# Nanobody design against YjcQ

The target is the YjcQ protein from Fusobacteriales.

Target sequence: MSLDTTIFRILKAIDVAYEENNFNFDETLNLKKLGISERRLILMLEQLKEKNYITGISTITSISGHIHIGINNPRLTLEGMDFLENNTTMKKAYKMLKEAKEWVPGM

Starting nanobody (numbered sequentially, not by an antibody scheme): EVQLVESGGGLVQPGRSLTLSCAASGFTFILFLMGWYRQAPGKQRELVAAIFDEDTEYADSVKGRFTISRDNAKNSIYLQMNSLRPEDTALYYCAARDIDTGQSYWGQGTQVTVSS

Predicted structure:
Amino acid sequence: MSLDTTIFRILKAIDVAYEENNFNFDETLNLKKLGISERRLILMLEQLKEKNYITGISTITSISGHIHIGINNPRLTLEGMDFLENNTTMKKAYKMLKEAKEWVPGM
Amino acid sequence: EVQLVESGGGLVQPGRSLTLSCAASGFTFILFLMGWYRQAPGKQRELVAAIFDEDTEYADSVKGRFTISRDNAKNSIYLQMNSLRPEDTALYYCAARDIDTGQSYWGQGTQVTVSS
């Protein structure tokens, strides 16, 4: 799975959960559905927060090495929304939608 | 395993309404282009309506009469069909297309028959 697709999935999942007011870390950012390790997910969340694409999620590594997740109404920033809209996977999706009339099943 | 199960088809009189439902399982629903296609006897399967995110597309023949919607919590899409006409008679299929790979998945179809 490409990095671009993984970022798209994370941002979209957060945005949908915010709109539905039903964010649950393990369900919304499900490791099996994303196809990544927990270590990879934490890294990506840290990077997305550093880039100011998401807010309301924090990751803290304790002295013992345990990772703690702080949740305070997770959501996209304006920068994150703009990134999601310009994401290559998102562009593919809208192209597929616009061309749906011409798509022949079985192809 | 990806599964799509349609329901709600039936026999109705012209001018009446039906709602089709499609329950999906086995995939991350929000990452798929979802849609309804239909096939009348002797014809190719054609798009009725498609939805991704908040955006929709409709066949010209149903625009203004049919509405596609989605419920992410139930992993379902719906097709509200109003002002039904005899030419809407077809087997209606729920479809899902993986945005990343383009792979398509299909339900078994539900029959809609519009007849006096």

Binding was never measured, and all structures and outcomes described here are computed predictions.

## Mutant 1

The calculation strongly favors p.Leu31Phe + p.Glu54Arg, and this mutant becomes the working design. In CDR1, Phe31 offers a larger, aromatic surface to target Phe8 and Arg9, which leucine also touches. In CDR2, Glu54 has no steady partner, whereas Arg54 forms a salt bridge with target Glu19. Binder Ile30 loses contact with target Lys12. Either edit, or both, could explain the gain.

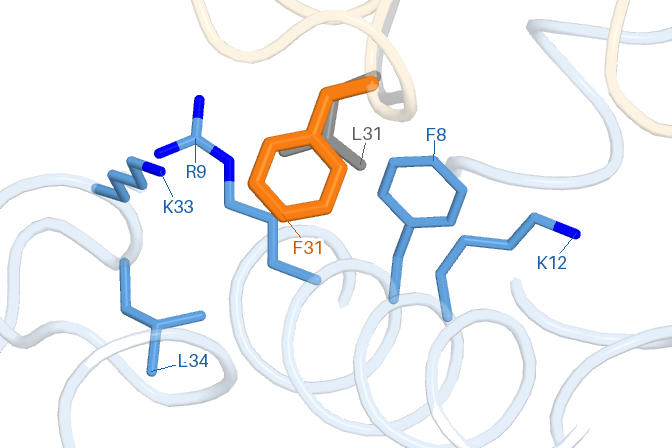
p.Leu31Phe, with the old side chain in gray, the new one in orange, and target residues including Phe8 and Arg9 in blue. Each close-up shows one of several predicted models, with close polar atoms joined by dashes; the text follows the consensus of the predictions, so the two can differ.

## Mutant 2

p.Phe31Gln + p.Phe52Leu is strongly disfavored. In the working design, Phe31 lies against target Phe8 and Arg9, while Phe52 in CDR2 nestles among target Phe8, Met90, Ala93 and Tyr94. Removing both rings probably costs hydrophobic packing, but the mutant cannot be placed reliably, so its contacts are unknown.

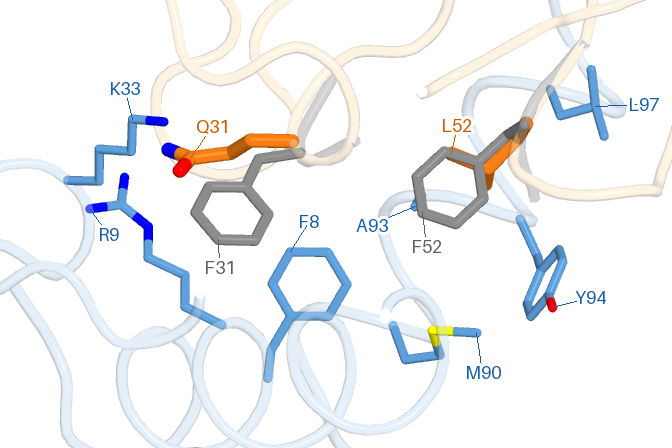
p.Phe31Gln + p.Phe52Leu overlaid on the working design's pose, near target Phe8, Arg9, Met90 and Tyr94.

## Mutant 3

The CDR1 edit p.Leu33Tyr is heavily disfavored by the calculation. Leucine rests on target Met96 and Leu97, but tyrosine keeps only Met96. Binder Asp53 also ends up near target Glu85, another negative charge. The larger, more polar side chain seems to fit this hydrophobic patch poorly.

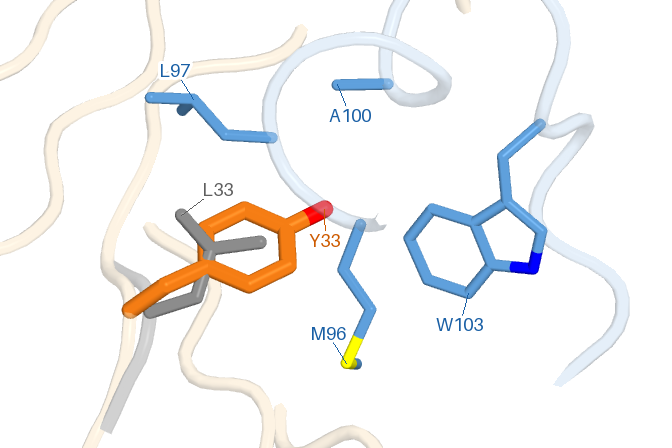
p.Leu33Tyr beside target Met96, Leu97, Ala100 and Trp103.

## Mutant 4

The calculation disfavors p.Thr56Met + p.Arg97Trp. Binder position 56 in CDR2 only grazes target Leu97 either way. In CDR3, Trp97 keeps arginine's contact with target Met96 but trades Trp103 for Pro105. Binder Tyr37 and Ser104 stop packing against target Trp103, and binder Arg45 leaves Pro105. These losses may outweigh the gains, which include a hydrogen bond from Tyr37 to the Trp103 backbone.

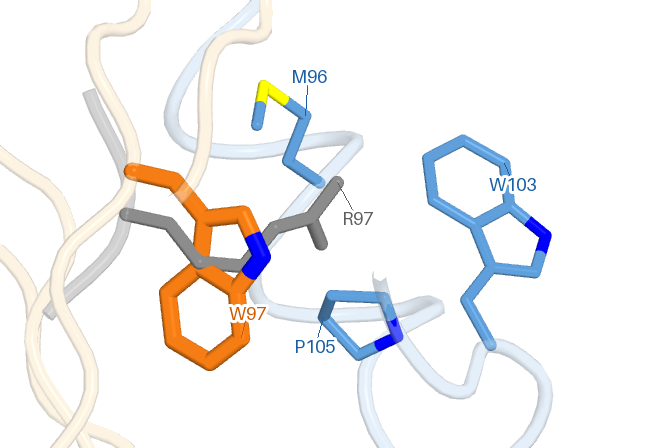
p.Arg97Trp with target Met96, Trp103 and Pro105.

## Mutant 5

p.Asp53Met, in CDR2, is strongly disfavored. Aspartate makes a salt bridge with target Lys12 and a hydrogen bond to target Tyr94. Methionine leans on target Lys12 and Met90 but supplies neither polar interaction, and nonpolar contact appears to be a poor substitute.

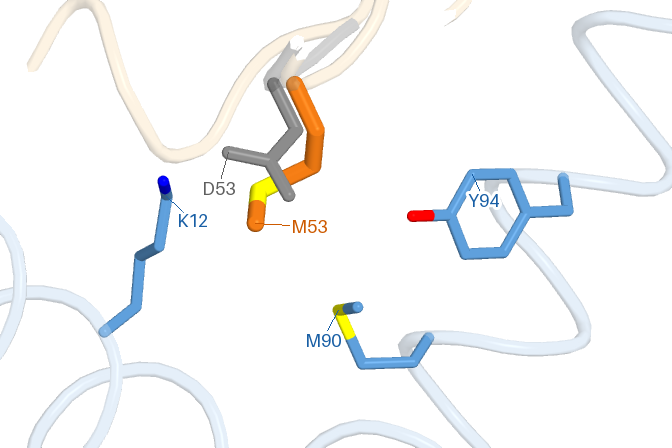
p.Asp53Met among target Lys12, Met90 and Tyr94.

## Mutant 6

Together, p.Phe31Tyr + p.Arg97Phe are disfavored. Tyr31 retains target Phe8 and Arg9, adding Lys12 and a hydrogen bond to the Arg9 backbone. Phe97 leaves target Met96 and Trp103 for Pro105, and binder Tyr37, Arg45 and Ser104 lose the same packing as in mutant 4. That recurring pattern points to the loss of arginine, though the edits are not separated.

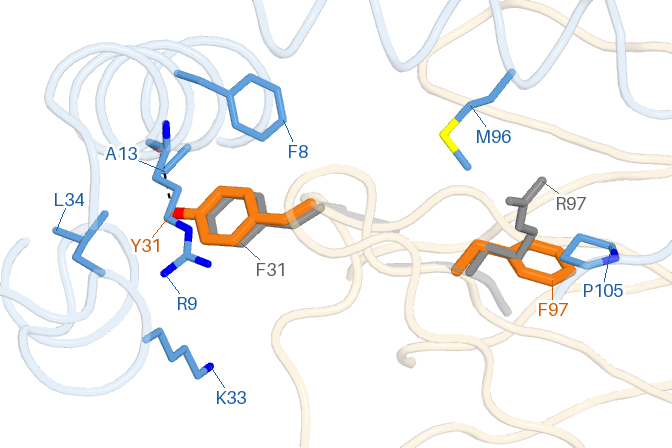
p.Phe31Tyr + p.Arg97Phe with target Phe8, Arg9, Met96 and Pro105.

## Mutant 7

p.Thr28Ser is favored by the calculation and joins the working design. Threonine in CDR1 sits against target Lys33, which the smaller serine only brushes. Elsewhere, binder Phe31, Asp53 and Ile99 gain packing with target Ala13, Tyr94 and Lys92, respectively. Dropping a methyl group may let the loops settle more closely.

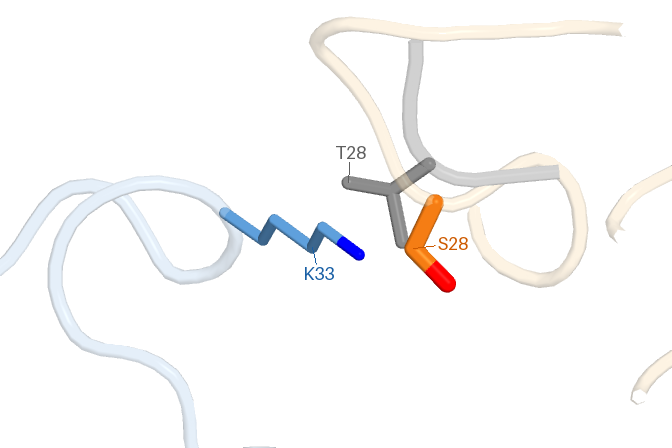
p.Thr28Ser next to target Lys33.

## Mutant 8

The calculation strongly disfavors p.Phe31Glu + p.Glu57Leu. Before the edits, Phe31 contacts target Phe8, Arg9, Ala13 and Leu34, and Glu57 in CDR2 lies along target Leu97 and Lys98. No dependable arrangement emerges for the mutant. A charge in the ring's largely nonpolar site is a plausible cause, as is losing an acid beside a lysine.

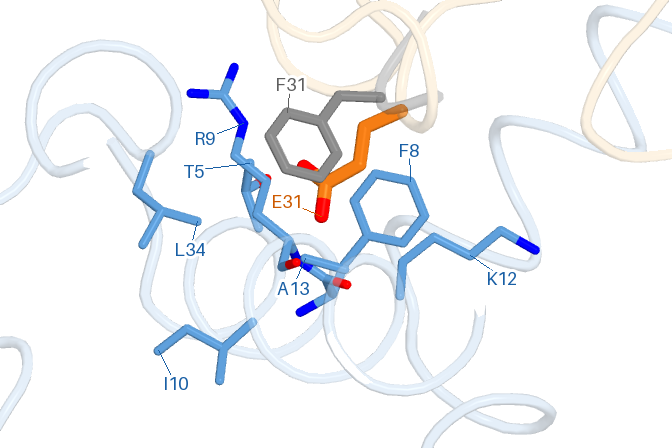
p.Phe31Glu overlaid on the working design's pose, near target Phe8, Arg9, Ala13 and Leu34.

## Mutant 9

p.Ile30Val + p.Ala50Trp is disfavored by a wide margin. In CDR1, the shorter Val30 keeps target Val16 but loses Lys12. In CDR2, Ala50 hardly reaches target Leu97 and Ala100, while tryptophan presses on both and on Trp103. Its bulk may displace neighbors, since binder Tyr37, Asp53 and Ile99 each lose some packing.

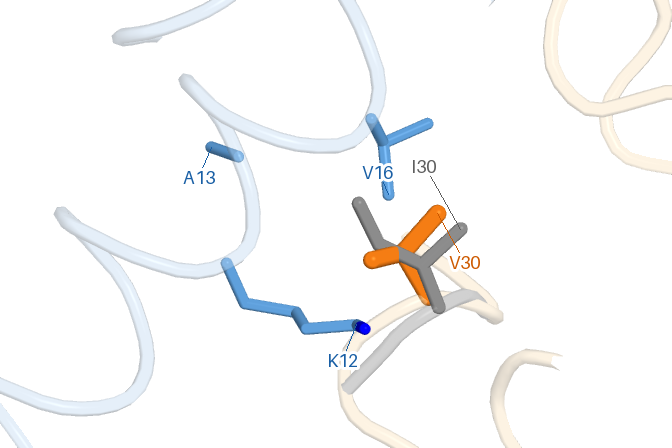
p.Ile30Val facing target Lys12, Ala13 and Val16.

## Mutant 10

The calculation is essentially indifferent to p.Asp55Ala, and the working design keeps aspartate. Both side chains touch target Tyr94 from CDR2, which suggests that the carboxylate contributes little here.

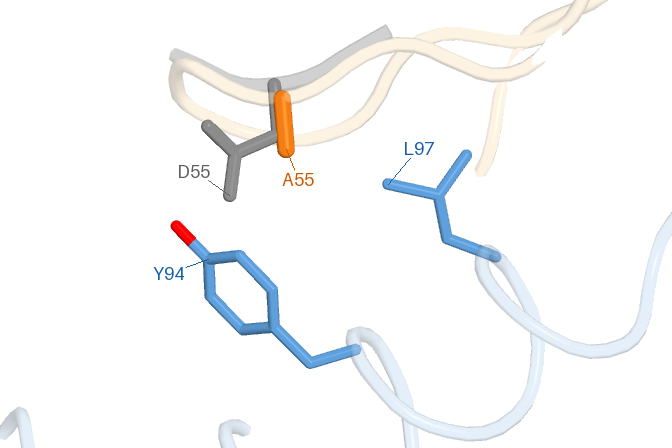
p.Asp55Ala beside target Tyr94 and Leu97.

## Mutant 11

The CDR3 pair p.Asp100Ala + p.Ser104Ile is disfavored. Ala100 preserves the backbone hydrogen bond to target Lys92 and still touches target Thr5, but loses the hydrogen bond to it. Ile104 meets target Trp103 as serine does, while binder Trp106 loses that contact. Binder Asn72 and Ile99 also shed packing. Either edit could be responsible.

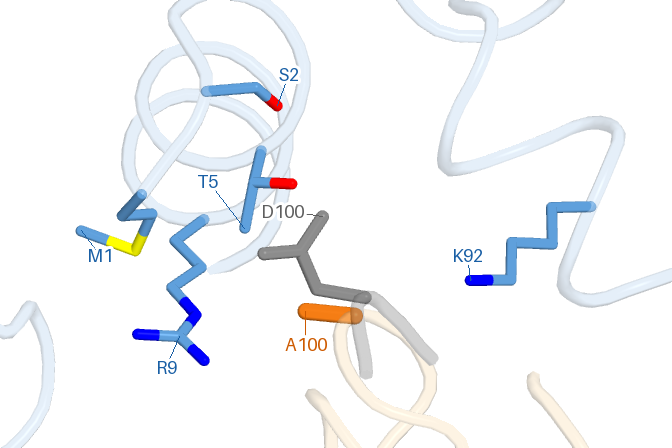
p.Asp100Ala near target Thr5, Arg9 and Lys92.

## Mutant 12

p.Ile99Val comes out roughly neutral and is not carried forward. Isoleucine in CDR3 touches target Thr89, Lys92, Ala93 and Met96, with a backbone hydrogen bond to Lys92. Valine retains only Ala93 but picks up target Phe8, a hydrophobic contact that may offset the losses.

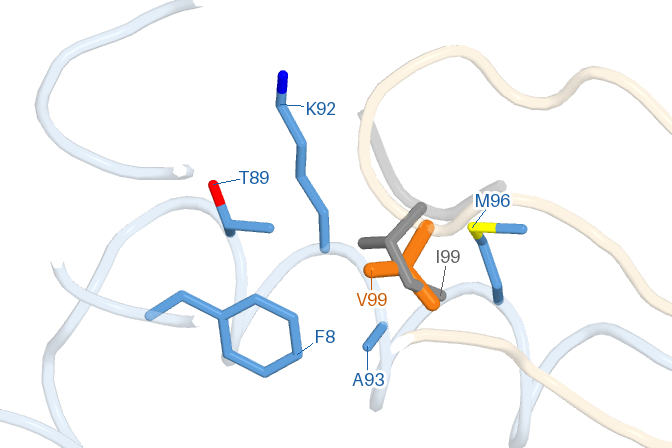
p.Ile99Val among target Phe8, Thr89, Lys92, Ala93 and Met96.

## Mutant 13

With p.Arg97Ile + p.Ile99Tyr, the design is strongly disfavored. The original CDR3 residues flank target Met96, with Arg97 also reaching target Trp103. A shorter, branched residue alongside a bulky ring may spoil this fit, but the mutant's placement is too uncertain for contacts to explain the result.

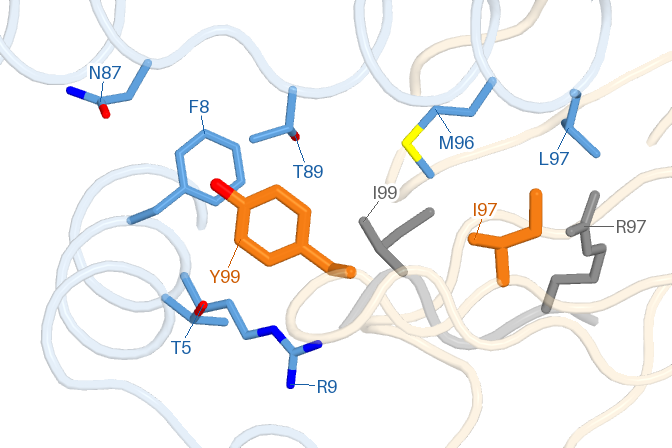
p.Arg97Ile + p.Ile99Tyr with target Phe8, Thr89, Met96 and Leu97.

## Mutant 14

The calculation heavily disfavors p.Ile30Glu. Both side chains contact target Lys12 and Val16, so the partners alone do not explain it. Glutamate gains no salt bridge with the lysine, and shielding its charge from water beside the valine is probably costly.

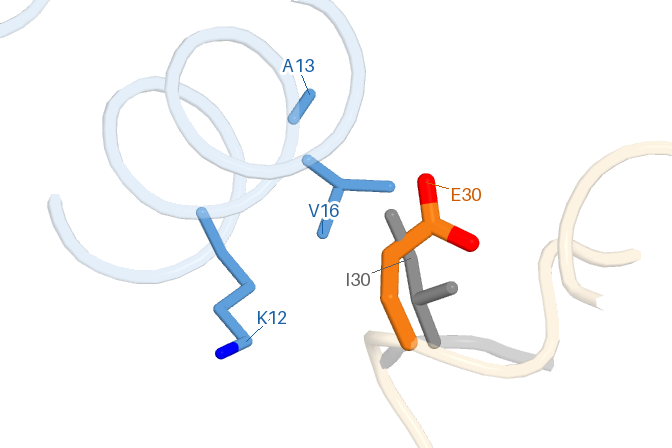
p.Ile30Glu facing target Lys12, Ala13 and Val16.

## Mutant 15

p.Leu33Ile is disfavored. Isoleucine keeps target Met96 but exchanges Leu97 for Ala93, and binder Ile99 shifts from target Met96 to Phe8. Because leucine and isoleucine are similarly sized and hydrophobic, shape probably matters here. Tyrosine at this position also misses target Leu97.

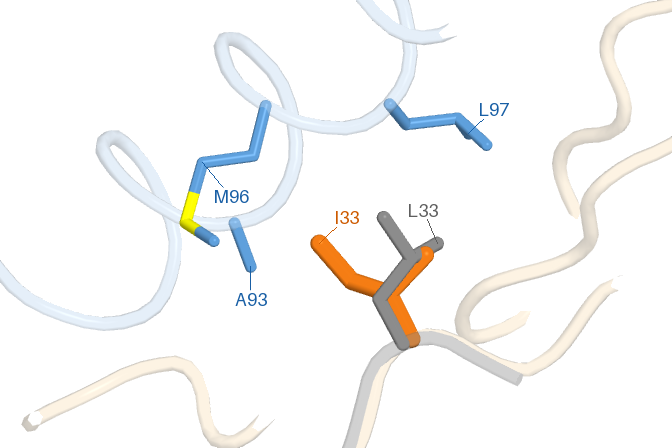
p.Leu33Ile beside target Ala93, Met96 and Leu97.

## Mutant 16

On its own, p.Arg97Asn is strongly disfavored by the calculation. Arginine spans target Met96 and Trp103, whereas asparagine finds no lasting partner, and binder Ser104 loses Trp103 too. Arginine forms no salt bridge with the target here, so its value may lie in its reach and its flat guanidinium group, which suits an aromatic neighbor.

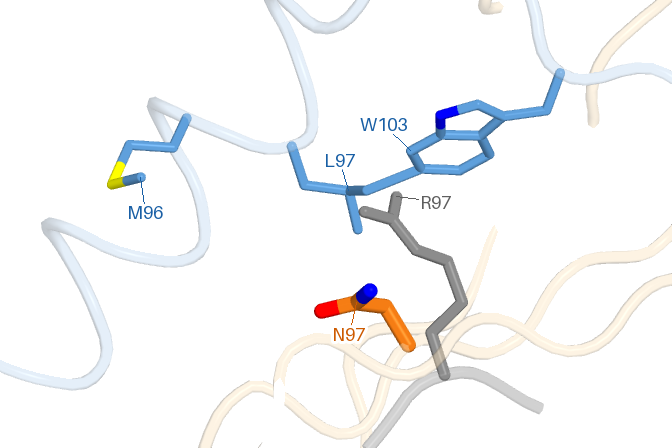
p.Arg97Asn with target Met96, Leu97 and Trp103.

## Mutant 17

The calculation strongly disfavors p.Leu33Asn + p.Ala50Ile. Asn33 replaces packing against target Met96 and Leu97 with a hydrogen bond to the target's Ala93 backbone. Ile50 meets target Leu97 and Ala100 more fully than alanine, and binder Asp55 and Tyr58 gain contacts. Losing leucine likely outweighs these additions, although crowding by Ile50 cannot be excluded.

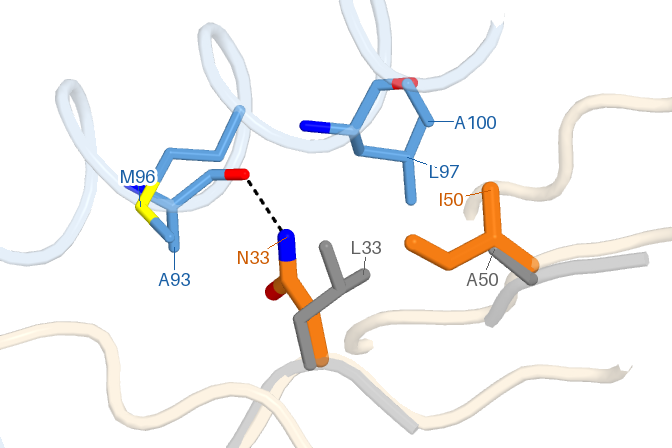
p.Leu33Asn + p.Ala50Ile along target Ala93, Met96, Leu97 and Ala100.

## Mutant 18

p.Phe27Leu + p.Asp100Thr is disfavored. In CDR1, Leu27 gives up phenylalanine's glancing contact with target Lys33. Thr100 keeps the hydrogen bonds to target Thr5 and Lys92 but no longer packs against Thr5. Lost packing, lost charge or altered support for CDR1 could each contribute.

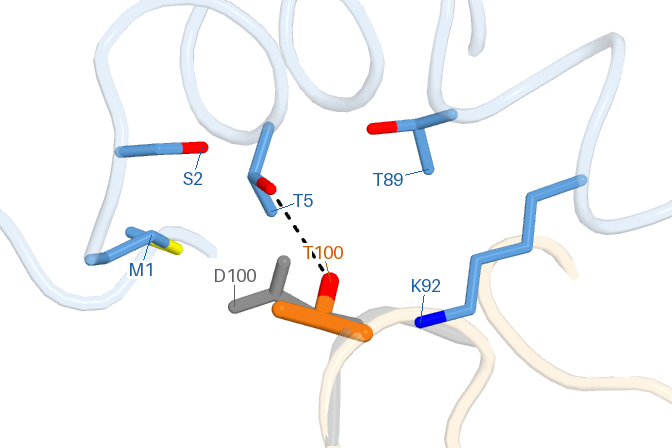
p.Asp100Thr near target Thr5, Thr89 and Lys92.

## Mutant 19

The combination p.Asp53Met + p.Arg97Met is heavily disfavored. Met53 touches target Lys12, Met90 and Tyr94 without aspartate's salt bridge or hydrogen bond. Met97 retains target Met96 and Trp103 and adds Pro105, while binder Tyr37 and Arg45 lose Trp103 and Pro105, respectively. Mutant 5 suggests that replacing Asp53 could suffice, leaving the effect of Met97 uncertain.

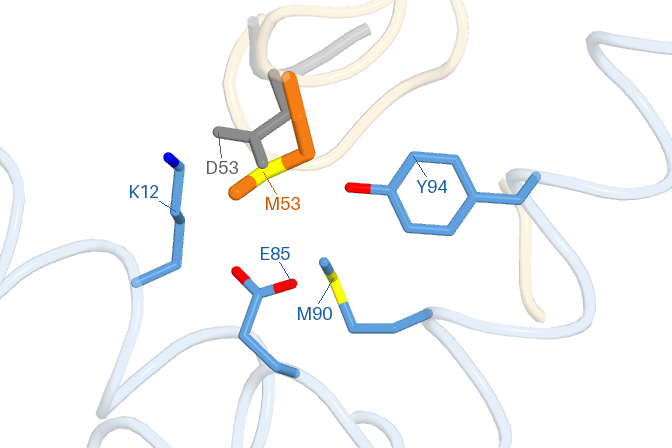
p.Asp53Met among target Lys12, Glu85, Met90 and Tyr94.

## The resulting design

Mutant 7 is the best overall. It carries p.Thr28Ser + p.Leu31Phe + p.Glu54Arg, is strongly favored over the starting nanobody, and has a confidently predicted interface.

Final sequence: EVQLVESGGGLVQPGRSLTLSCAASGFSFIFFLMGWYRQAPGKQRELVAAIFDRDTEYADSVKGRFTISRDNAKNSIYLQMNSLRPEDTALYYCAARDIDTGQSYWGQGTQVTVSS

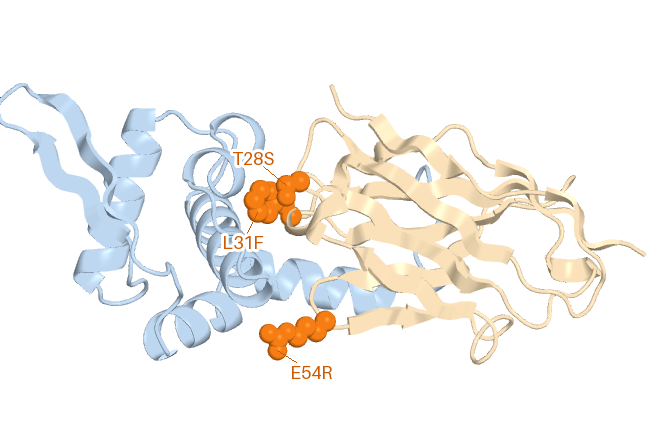
The whole complex, with the target in pale blue, the binder in pale orange, and side chains that differ from the start as orange spheres.

## What this target wants from a binder

The predictions favor well-fitted hydrophobic side chains against the target's helices: binder Ile30 at target Val16, Phe31 and Phe52 around target Phe8, and Leu33 across target Met96 and Leu97. They also favor the long binder Arg97 at target Met96 and Trp103, with framework Tyr37, Arg45 and Trp106 around the target's Trp103 and Pro105 loop.

Among polar contacts, the clearest preference is for binder Asp53, paired with target Lys12 and Tyr94. Binder Arg54 near target Glu19 and Asp100 near target Thr5 also appear useful, although they, like the two phenylalanines, are changed only alongside other edits. In the binder, serine is preferred to threonine at 28, while alanine at 55 and valine at 99 are tolerated.

The predictions argue against an acid at binder position 30, reshaping Leu33, making position 53 nonpolar or putting a short polar residue at 97. With less certainty, they discourage glutamine or glutamate at 31, bulk at 50 and aromatic rings at 97, even where such edits add contacts.